Biochemist: The target is an amidase from Mycobacterium sp. 852002-40037_SCH5390672.

Target sequence: MLRKQPAAVLAVSVLLLAACSQSRPVATTAAPTTAMSTAPAAPVHGNQVAIDGFAFEPASVTVAAGTTVTWTNRDEEPHTVAASDGSFHSPGMGTGATFAHTFSTAGTFDYVCSIHPMMRGTVVVTG

Starting nanobody, numbered sequentially: QVQLVESGGGLVQPGGSLRLSCAASGFISGIKEMAWFRQAPGKEREGVSWLGLRTGRTTYVDSVKDRFTISRHNANNTVYLQMNMLKPEDTAIYYCAAYEFTSGSGYYDFTPYWGQGTQVTVSS

Computed backbone of the complex, before any changes:
Amino acid sequence: MLRKQPAAVLAVSVLLLAACSQSRPVATTAAPTTAMSTAPAAPVHGNQVAIDGFAFEPASVTVAAGTTVTWTNRDEEPHTVAASDGSFHSPGMGTGATFAHTFSTAGTFDYVCSIHPMMRGTVVVTG
Amino acid sequence: QVQLVESGGGLVQPGGSLRLSCAASGFISGIKEMAWFRQAPGKEREGVSWLGLRTGRTTYVDSVKDRFTISRHNANNTVYLQMNMLKPEDTAIYYCAAYEFTSGSGYYDFTPYWGQGTQVTVSS
Repeated sequence: MLRKQPAAVLAVSVLLLAACSQSRPVATTAAPTTAMSTAPAAPVHGNQVAIDGFAFEPASVTVAAGTTVTWTNRDEEPHTVAASDGSFHSPGMGTGATFAHTFSTAGTFDYVCSIHPMMRGTVVVTG
Repeated sequence: QVQLVESGGGLVQPGGSLRLSCAASGFISGIKEMAWFRQAPGKEREGVSWLGLRTGRTTYVDSVKDRFTISRHNANNTVYLQMNMLKPEDTAIYYCAAYEFTSGSGYYDFTPYWGQGTQVTVSS
């Protein structure tokens, strides 16, 4: 058996998921059934991040608290989305895989690809 | 199983050069990327350079950019790290890593295979 070591960052941050479980992002509550309350939790500045060319695009995204941000890997190489403070970590993402995380609390969340740590990104969450 | 064997480490003076080799063998059909990591005394292991095996794409951390070059031998699964303009802070054990996809695209457990490492010491 070769020295295949699990990336400690990759495996088992299961408990982190439990910590931030139930925000109320569905408080659209009906609602933005009005054109004007269209998903008030929806991103003001976009909530989609592509992973392409060993980069997160855009490298910085700004969203309101309660927004779900989605990453999509467009590279052939595998990537992850790993918060620098350890608060979220995707599994290994092959081509076309997505990862989503809901940001319930205002703050600045820096992240990297744990495989390629020069790949950096930031989510700015506004209250 | 995949086996990775590093070689080429040694003692060198500041400003000198070394070339590390990593030979991959075993069941390697799923390996998509190979990389060099290093661990200096008292520090965490850190990535240095990556090579995509199909695309040929290379990436480097800033501290080694323009001094180190990752490359591969066309005829086999050997990856090299050419290290030029070596500095005392480059002193570390250098590890080869190989990344395998065990299934198609999508989500999966992903861990690299590691070699045993080769020591590089840069000192006057």

Structural biologist: Every structure and outcome here is a computed prediction, with no experimental confirmation.

Biochemist: What does Tyr108 to Phe do in the nanobody's CDR3?

Structural biologist: It is predicted to be tolerated, with no clear gain, so the starting design remains the current lead. Phe keeps the backbone hydrogen bond to target Gly92 and the contact with Gly94, adding Pro78 and Met93. The hydroxyl seems dispensable.

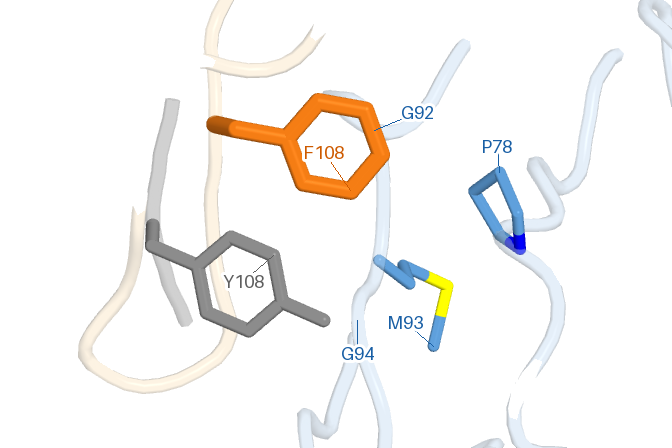
Tyr108 to Phe near target Pro78 and Gly92 to Gly94, with the old side chain gray, the new one orange and target residues blue. In every panel, a dashed line is a polar contact in that particular model; the text counts only contacts that most of the models share.

Biochemist: And Tyr99 to Phe, in the same loop?

Structural biologist: Predicted binding is about the same, so it is not kept. The pose moves, but either ring rests against target Ile115, a nonpolar contact that needs no hydroxyl.

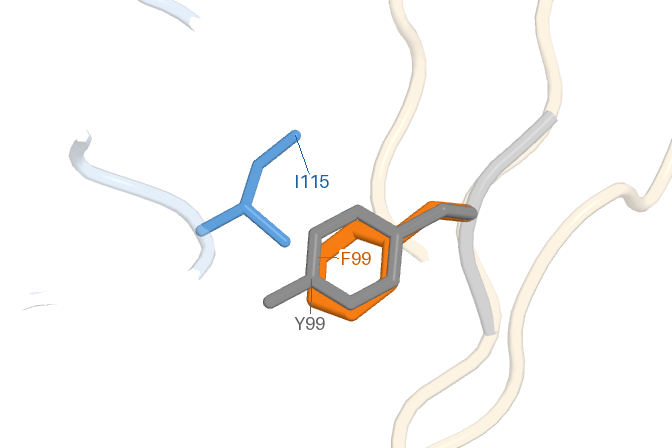
Tyr99 to Phe beside target Ile115, with the old binder laid onto the new pose.

Biochemist: What about Phe101 to Leu with Pro112 to Asn, both in CDR3?

Structural biologist: The pair is predicted to be tolerated, and the current lead stands. Leu gives up the ring's contact with target Pro78 and only brushes Gly94, while Asn loses proline's faint touch on target Arg3 and Lys4. In the shifted pose, binder Thr55 meets target Glu76, perhaps compensating.

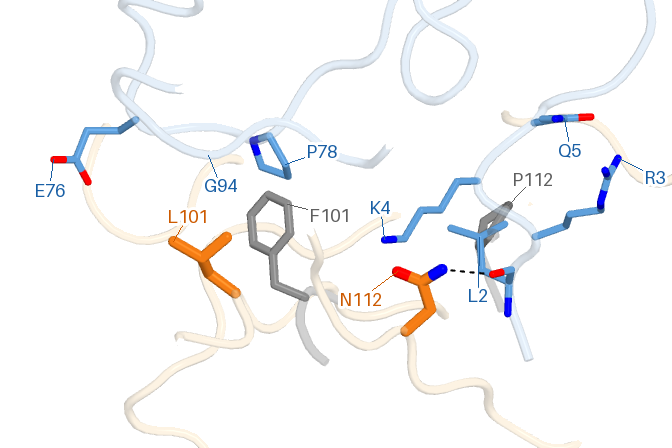
Phe101 to Leu and Pro112 to Asn, with target Arg3, Lys4, Pro78 and Gly94.

Biochemist: The next round combines Arg57 to Trp in CDR2 with Tyr99 to Gly.

Structural biologist: That variant is predicted to bind far more weakly and is dropped. Arg57 lies against target Phe54 and Tyr99 against Ile115, but the variant has no reliable placement for comparison. Added bulk at 57 or the missing ring at 99 could be responsible.

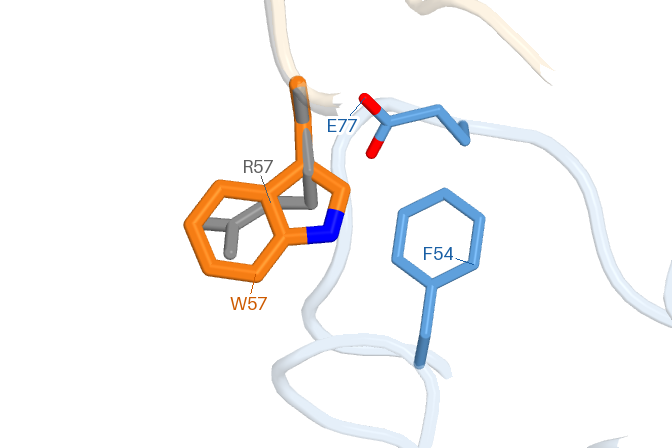
Arg57 to Trp near target Phe54 and Glu77, with the variant laid onto the earlier pose.

Biochemist: How does CDR3 take Phe101 to Gly and Tyr107 to Val?

Structural biologist: Binding is predicted to be essentially unchanged, so neither is adopted. Gly loses target Pro78, and Val retains Pro91 but loses both the packing and the hydrogen bond with Thr98. The pose also shifts. The contacts do not explain why these losses cost so little.

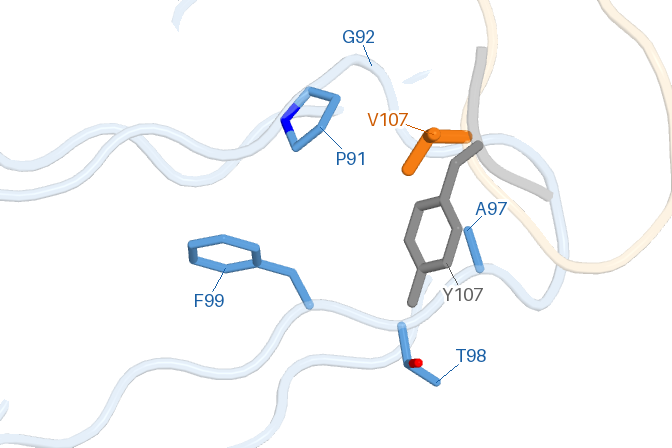
Tyr107 to Val near target Pro91, Ala97 and Thr98.

Biochemist: Then Glu33 to His in CDR1, with Tyr107 to Asn?

Structural biologist: This is expected to be a weaker binder, and the current lead stays. Glu33 hydrogen bonds to target His116, and Tyr107 covers Pro91 and Thr98. Small, polar Asn may suit that surface poorly, but the variant's position is uncertain and neither substitution can be singled out.

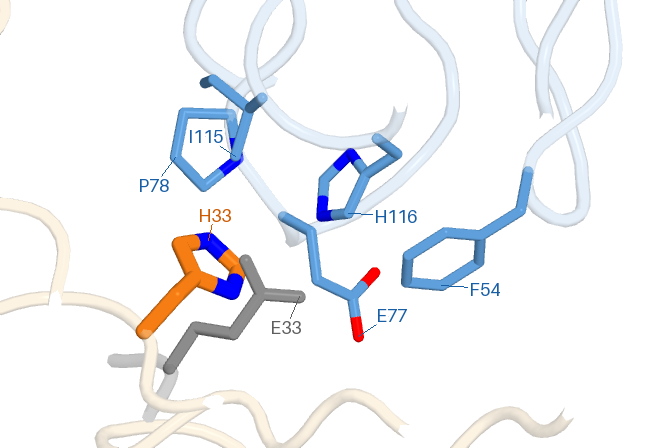
Glu33 to His near target Pro78, Ile115 and His116.

Biochemist: What comes of Tyr108 to Trp with Thr111 to Val, in CDR3?

Structural biologist: They are predicted to be tolerated without benefit and are left behind. The pose shifts, and the larger ring only grazes target Gly92, losing the backbone hydrogen bond and the Gly94 contact. Position 111 makes no lasting contact as either residue.

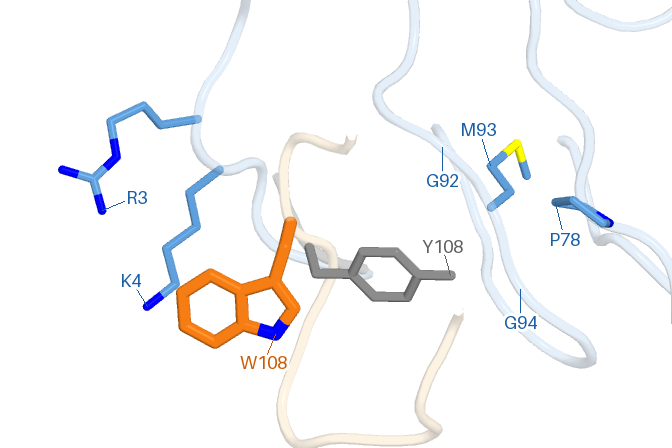
Tyr108 to Trp near target Pro78, Gly92 and Gly94.

Biochemist: Further along CDR3, what about Phe110 to Val and Pro112 to Met?

Structural biologist: The variant is predicted to bind much more tightly and becomes the current lead. Val keeps target Ile115 but leaves Gly92, and Met has no stable contact. The nanobody repositions, with its Arg57 forming a salt bridge to target Glu77 and its Tyr99 hydrogen bonding to the Ile115 backbone. Less bulk at 110 or a freer backbone at 112 may allow a better fit.

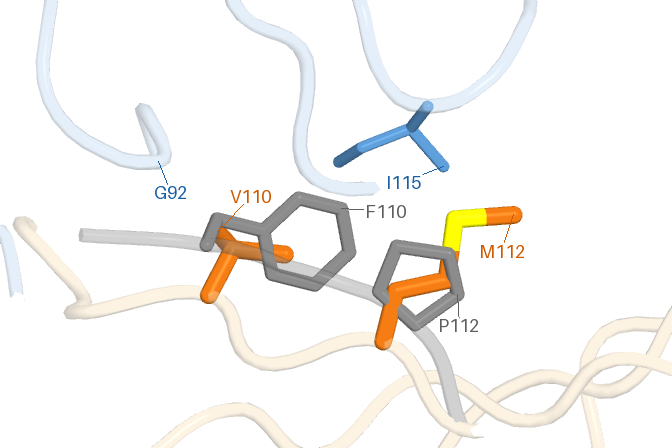
Phe110 to Val and Pro112 to Met, with target Gly92 and Ile115 and the old binder laid onto the new pose.

Biochemist: On that design, how do Glu33 to Ile and Gly106 to Leu in CDR3 fare?

Structural biologist: Together they are predicted to be advantageous, and both are carried forward. Ile trades the hydrogen bond to target His116 for packing against Pro78. Leu preserves the backbone hydrogen bond to target Gly94 and adds a side chain against Ala97. The new nonpolar contacts plausibly outweigh the losses, which include binder Val110's contact with target Ile115.

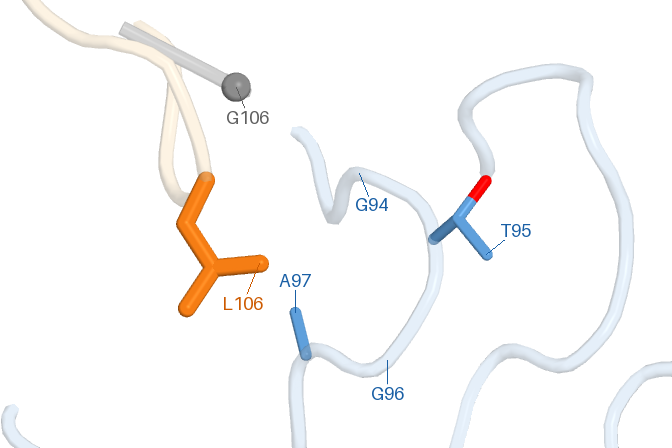
Gly106 to Leu beside target Gly94, Thr95, Gly96 and Ala97.

Biochemist: And Phe101 to Tyr with Leu106 to Ile?

Structural biologist: The pair is predicted to be very damaging and is discarded. Phe101 now touches target Pro78 and Ile115, whereas Tyr keeps only Pro78 in a shifted pose. Ile106 retains leucine's contacts. The added hydroxyl or isoleucine's branching near the backbone may disturb the loop, though the contacts hardly explain so large a drop.

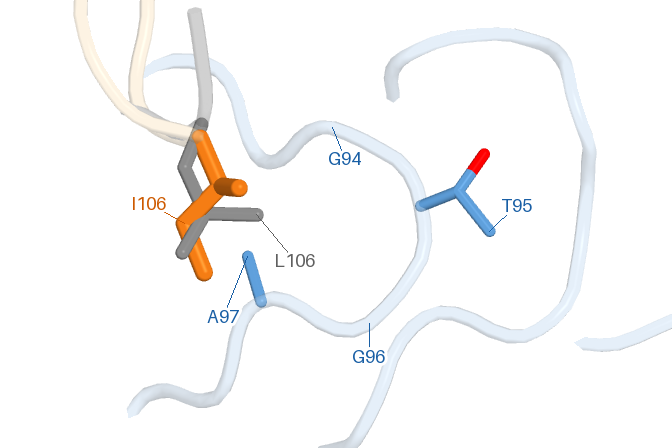
Leu106 to Ile beside target Gly94 and Ala97.

Biochemist: What happens with Tyr99 to Arg and Tyr113 to Phe, at the ends of CDR3?

Structural biologist: A much weaker binder is expected, so the current lead is retained. No dependable arrangement emerges for the variant. Tyr113 has no regular target contact, whereas Tyr99 packs against and hydrogen bonds to target Ile115. A charge beside that hydrophobic residue is the likelier problem, though it is not tested alone.

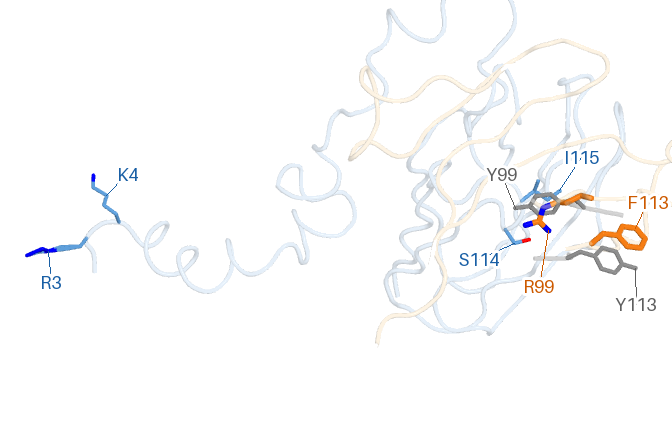
Tyr99 to Arg and Tyr113 to Phe, with target Arg3, Lys4, Ser114 and Ile115.

Biochemist: This round returns to Tyr108 to Phe, on the current lead.

Structural biologist: Here it is predicted to bind more tightly, and it is kept. Tyr108 contacts only target Gly92 in this design, while Phe holds the same backbone hydrogen bond and also reaches Pro78 and Met93. Removing the hydroxyl may let the ring settle against those nonpolar residues. The same substitution is neutral in the starting design, so its value evidently depends on its surroundings.

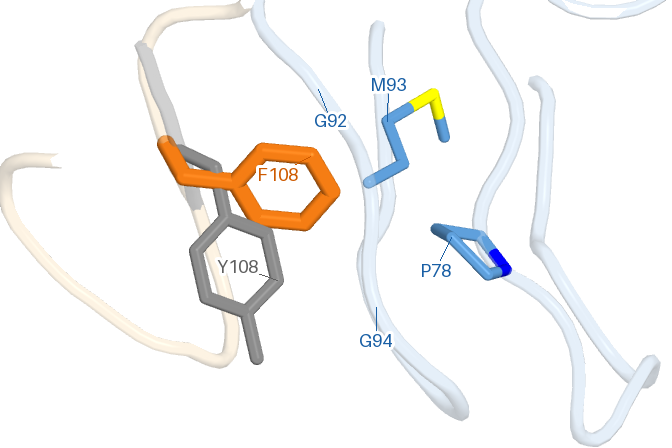
Tyr108 to Phe beside target Pro78, Gly92 and Met93.

Biochemist: What about Thr59 to Val in CDR2?

Structural biologist: It is predicted to be tolerated but no better, and Thr stays. The two side chains are similar in shape and both lie against target Phe54 and Met118, suggesting that shape matters more here than the hydroxyl.

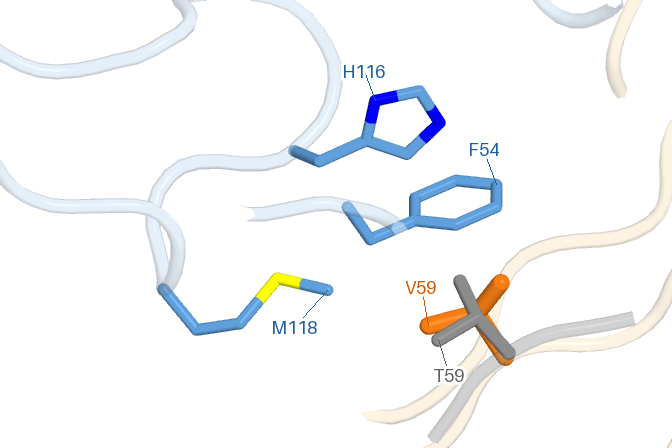
Thr59 to Val near target Phe54, His116 and Met118.

Biochemist: And Ser103 to Gly with Thr111 to Ser, in CDR3?

Structural biologist: This is expected to be a stronger binder, and it becomes the current lead. Position 103 stays clear of the target, but Ser111 gains a contact with target Lys4, and binder Arg54 forms a salt bridge with target Glu76. That bridge also appears in the neutral Val59 variant, so it is probably not the whole explanation. Smaller residues may help the loop settle.

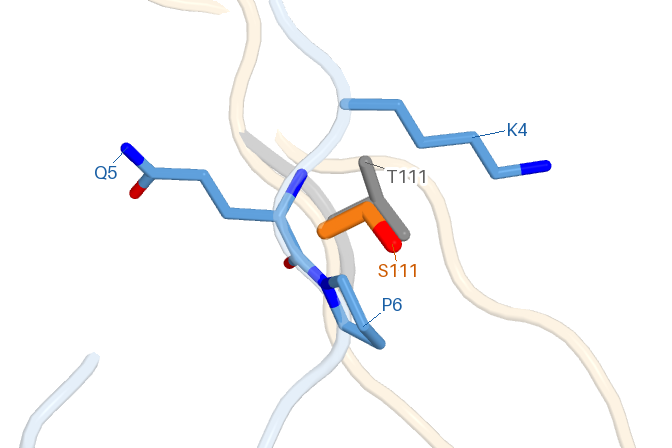
Thr111 to Ser near target Lys4, Gln5 and Pro6, with the old binder laid onto the new pose.

Biochemist: What does reversing a CDR2 charge do, with Arg57 to Asp?

Structural biologist: Little change in binding is predicted, and Arg stays. Asp keeps touching target Glu77, loses Phe54 and puts a negative charge near Glu76 and Glu77. The pose shifts and binder Arg54 loses its salt bridge. Repulsion would ordinarily be costly, so the contacts leave this tolerance unexplained.

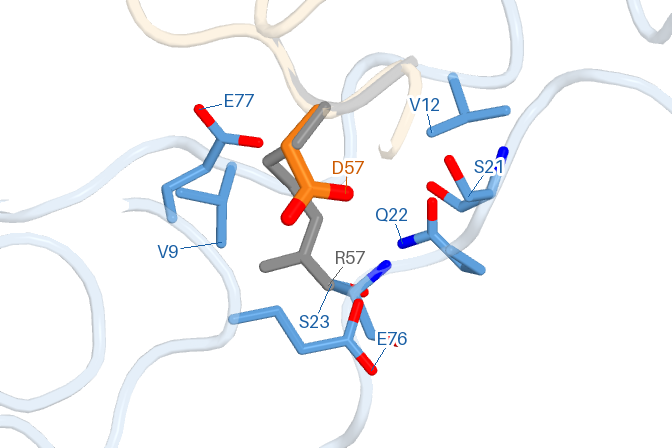
Arg57 to Asp near target Glu76 and Glu77, with the old binder laid onto the new pose.

Biochemist: How about Tyr107 to Phe together with Phe108 to Val?

Structural biologist: They are predicted to be severely damaging, so neither is kept. Phe107 still covers target Pro91 and Ala97 but cannot hydrogen bond to the Thr98 backbone. Val108 holds target Gly92 yet falls short of Pro78 and Met93, and binder Ile33 also leaves Pro78. Either substitution could contribute, and new salt bridges from binder Arg57 do not rescue the pair.

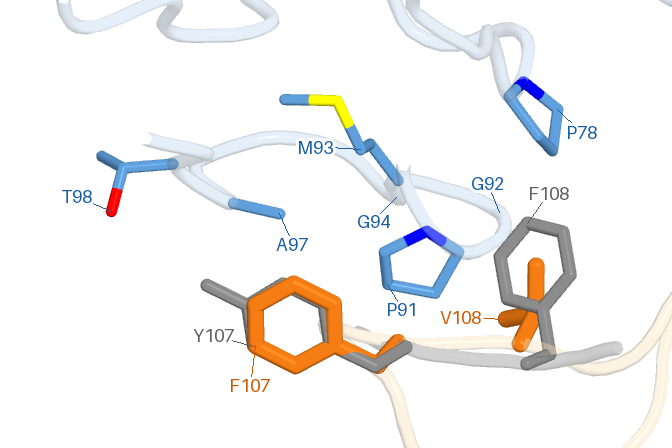
Tyr107 to Phe and Phe108 to Val, with target Pro78, Pro91, Gly92, Met93 and Thr98.

Biochemist: And Ser105 to Glu with Phe108 to Leu, also in CDR3?

Structural biologist: The variant is predicted to bind more weakly and is set aside. Glu, like Ser, only skims the target around Gly94. Leu keeps target Pro78 and Gly92 but misses Met93, and binder Ile33, Val61 and Val110 each lose a contact. Leu may fill the site less well than a ring, although the new charge could also matter.

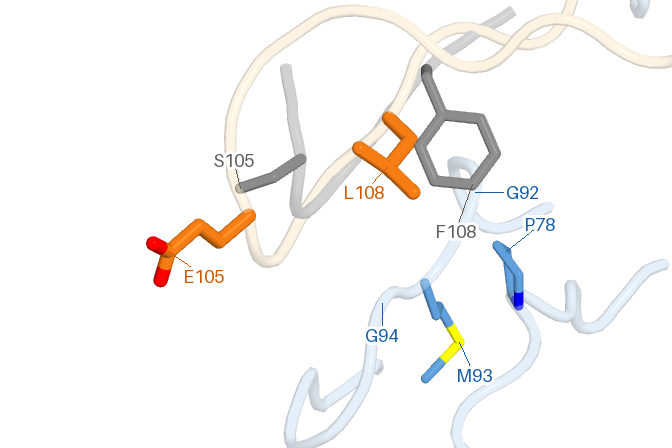
Phe108 to Leu and Ser105 to Glu, with target Pro78, Gly92, Met93 and Gly94.

Biochemist: In CDR2, what follows from Gly52 to Asp and Thr55 to Ile?

Structural biologist: The pair is predicted to be tolerated, without displacing the current lead. Asp only grazes target Glu77 and Pro78. Ile keeps threonine's packing on target Glu76 and Glu77 but loses its hydrogen bond to Glu77. Binder Arg57 gains a salt bridge as Arg54 loses one, which may partly balance out.

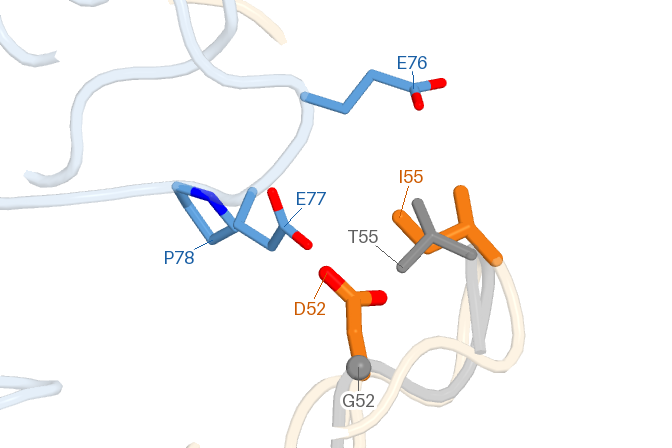
Thr55 to Ile and Gly52 to Asp, with target Glu76, Glu77 and Pro78.

Biochemist: Which design comes out best overall?

Structural biologist: The one carrying Glu33 to Ile, Ser103 to Gly, Gly106 to Leu, Tyr108 to Phe, Phe110 to Val, Thr111 to Ser and Pro112 to Met. It is predicted to bind far more tightly than the start, with a confidently modelled interface.

Its sequence: QVQLVESGGGLVQPGGSLRLSCAASGFISGIKIMAWFRQAPGKEREGVSWLGLRTGRTTYVDSVKDRFTISRHNANNTVYLQMNMLKPEDTAIYYCAAYEFTGGSLYFDVSMYWGQGTQVTVSS

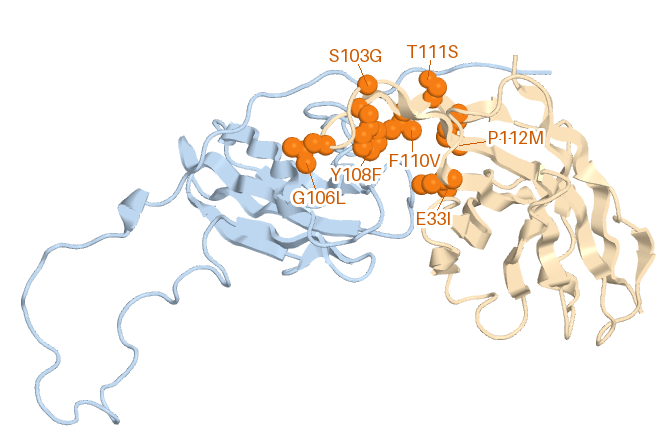
The whole final complex, with the target pale blue, the binder pale orange and side chains that differ from the start as orange spheres.

Biochemist: So what does this target want from a binder?

Structural biologist: The predictions favor nonpolar packing supported by hydrogen bonds to the target's backbone. In CDR3, Leu106 and Phe108 pair their backbones with target Gly94 and Gly92, while Tyr107 bonds to Thr98. Phe at 108, covering target Pro78 and Met93, is the only gain traced to a single substitution.

Around target Pro78 and Ile115, they favor hydrophobic side chains: Ile33, Phe101, a compact Val110 and a ring at 99. Binder Trp50, never varied, bonds to the Ile115 backbone and, with Thr59 and framework Val61, covers target Met118. Small residues at 103 and 111 and Met at 112 accompany the predicted gains. Binder Arg54, Thr55 and Arg57 face the target's acidic Glu76 and Glu77, but that edge appears forgiving.

The predictions argue against Gly or Arg at 99, smaller aliphatic residues at 108, Tyr101 with Ile106, and His33 with Asn107. Each warning comes from paired substitutions, so the individual blame remains uncertain.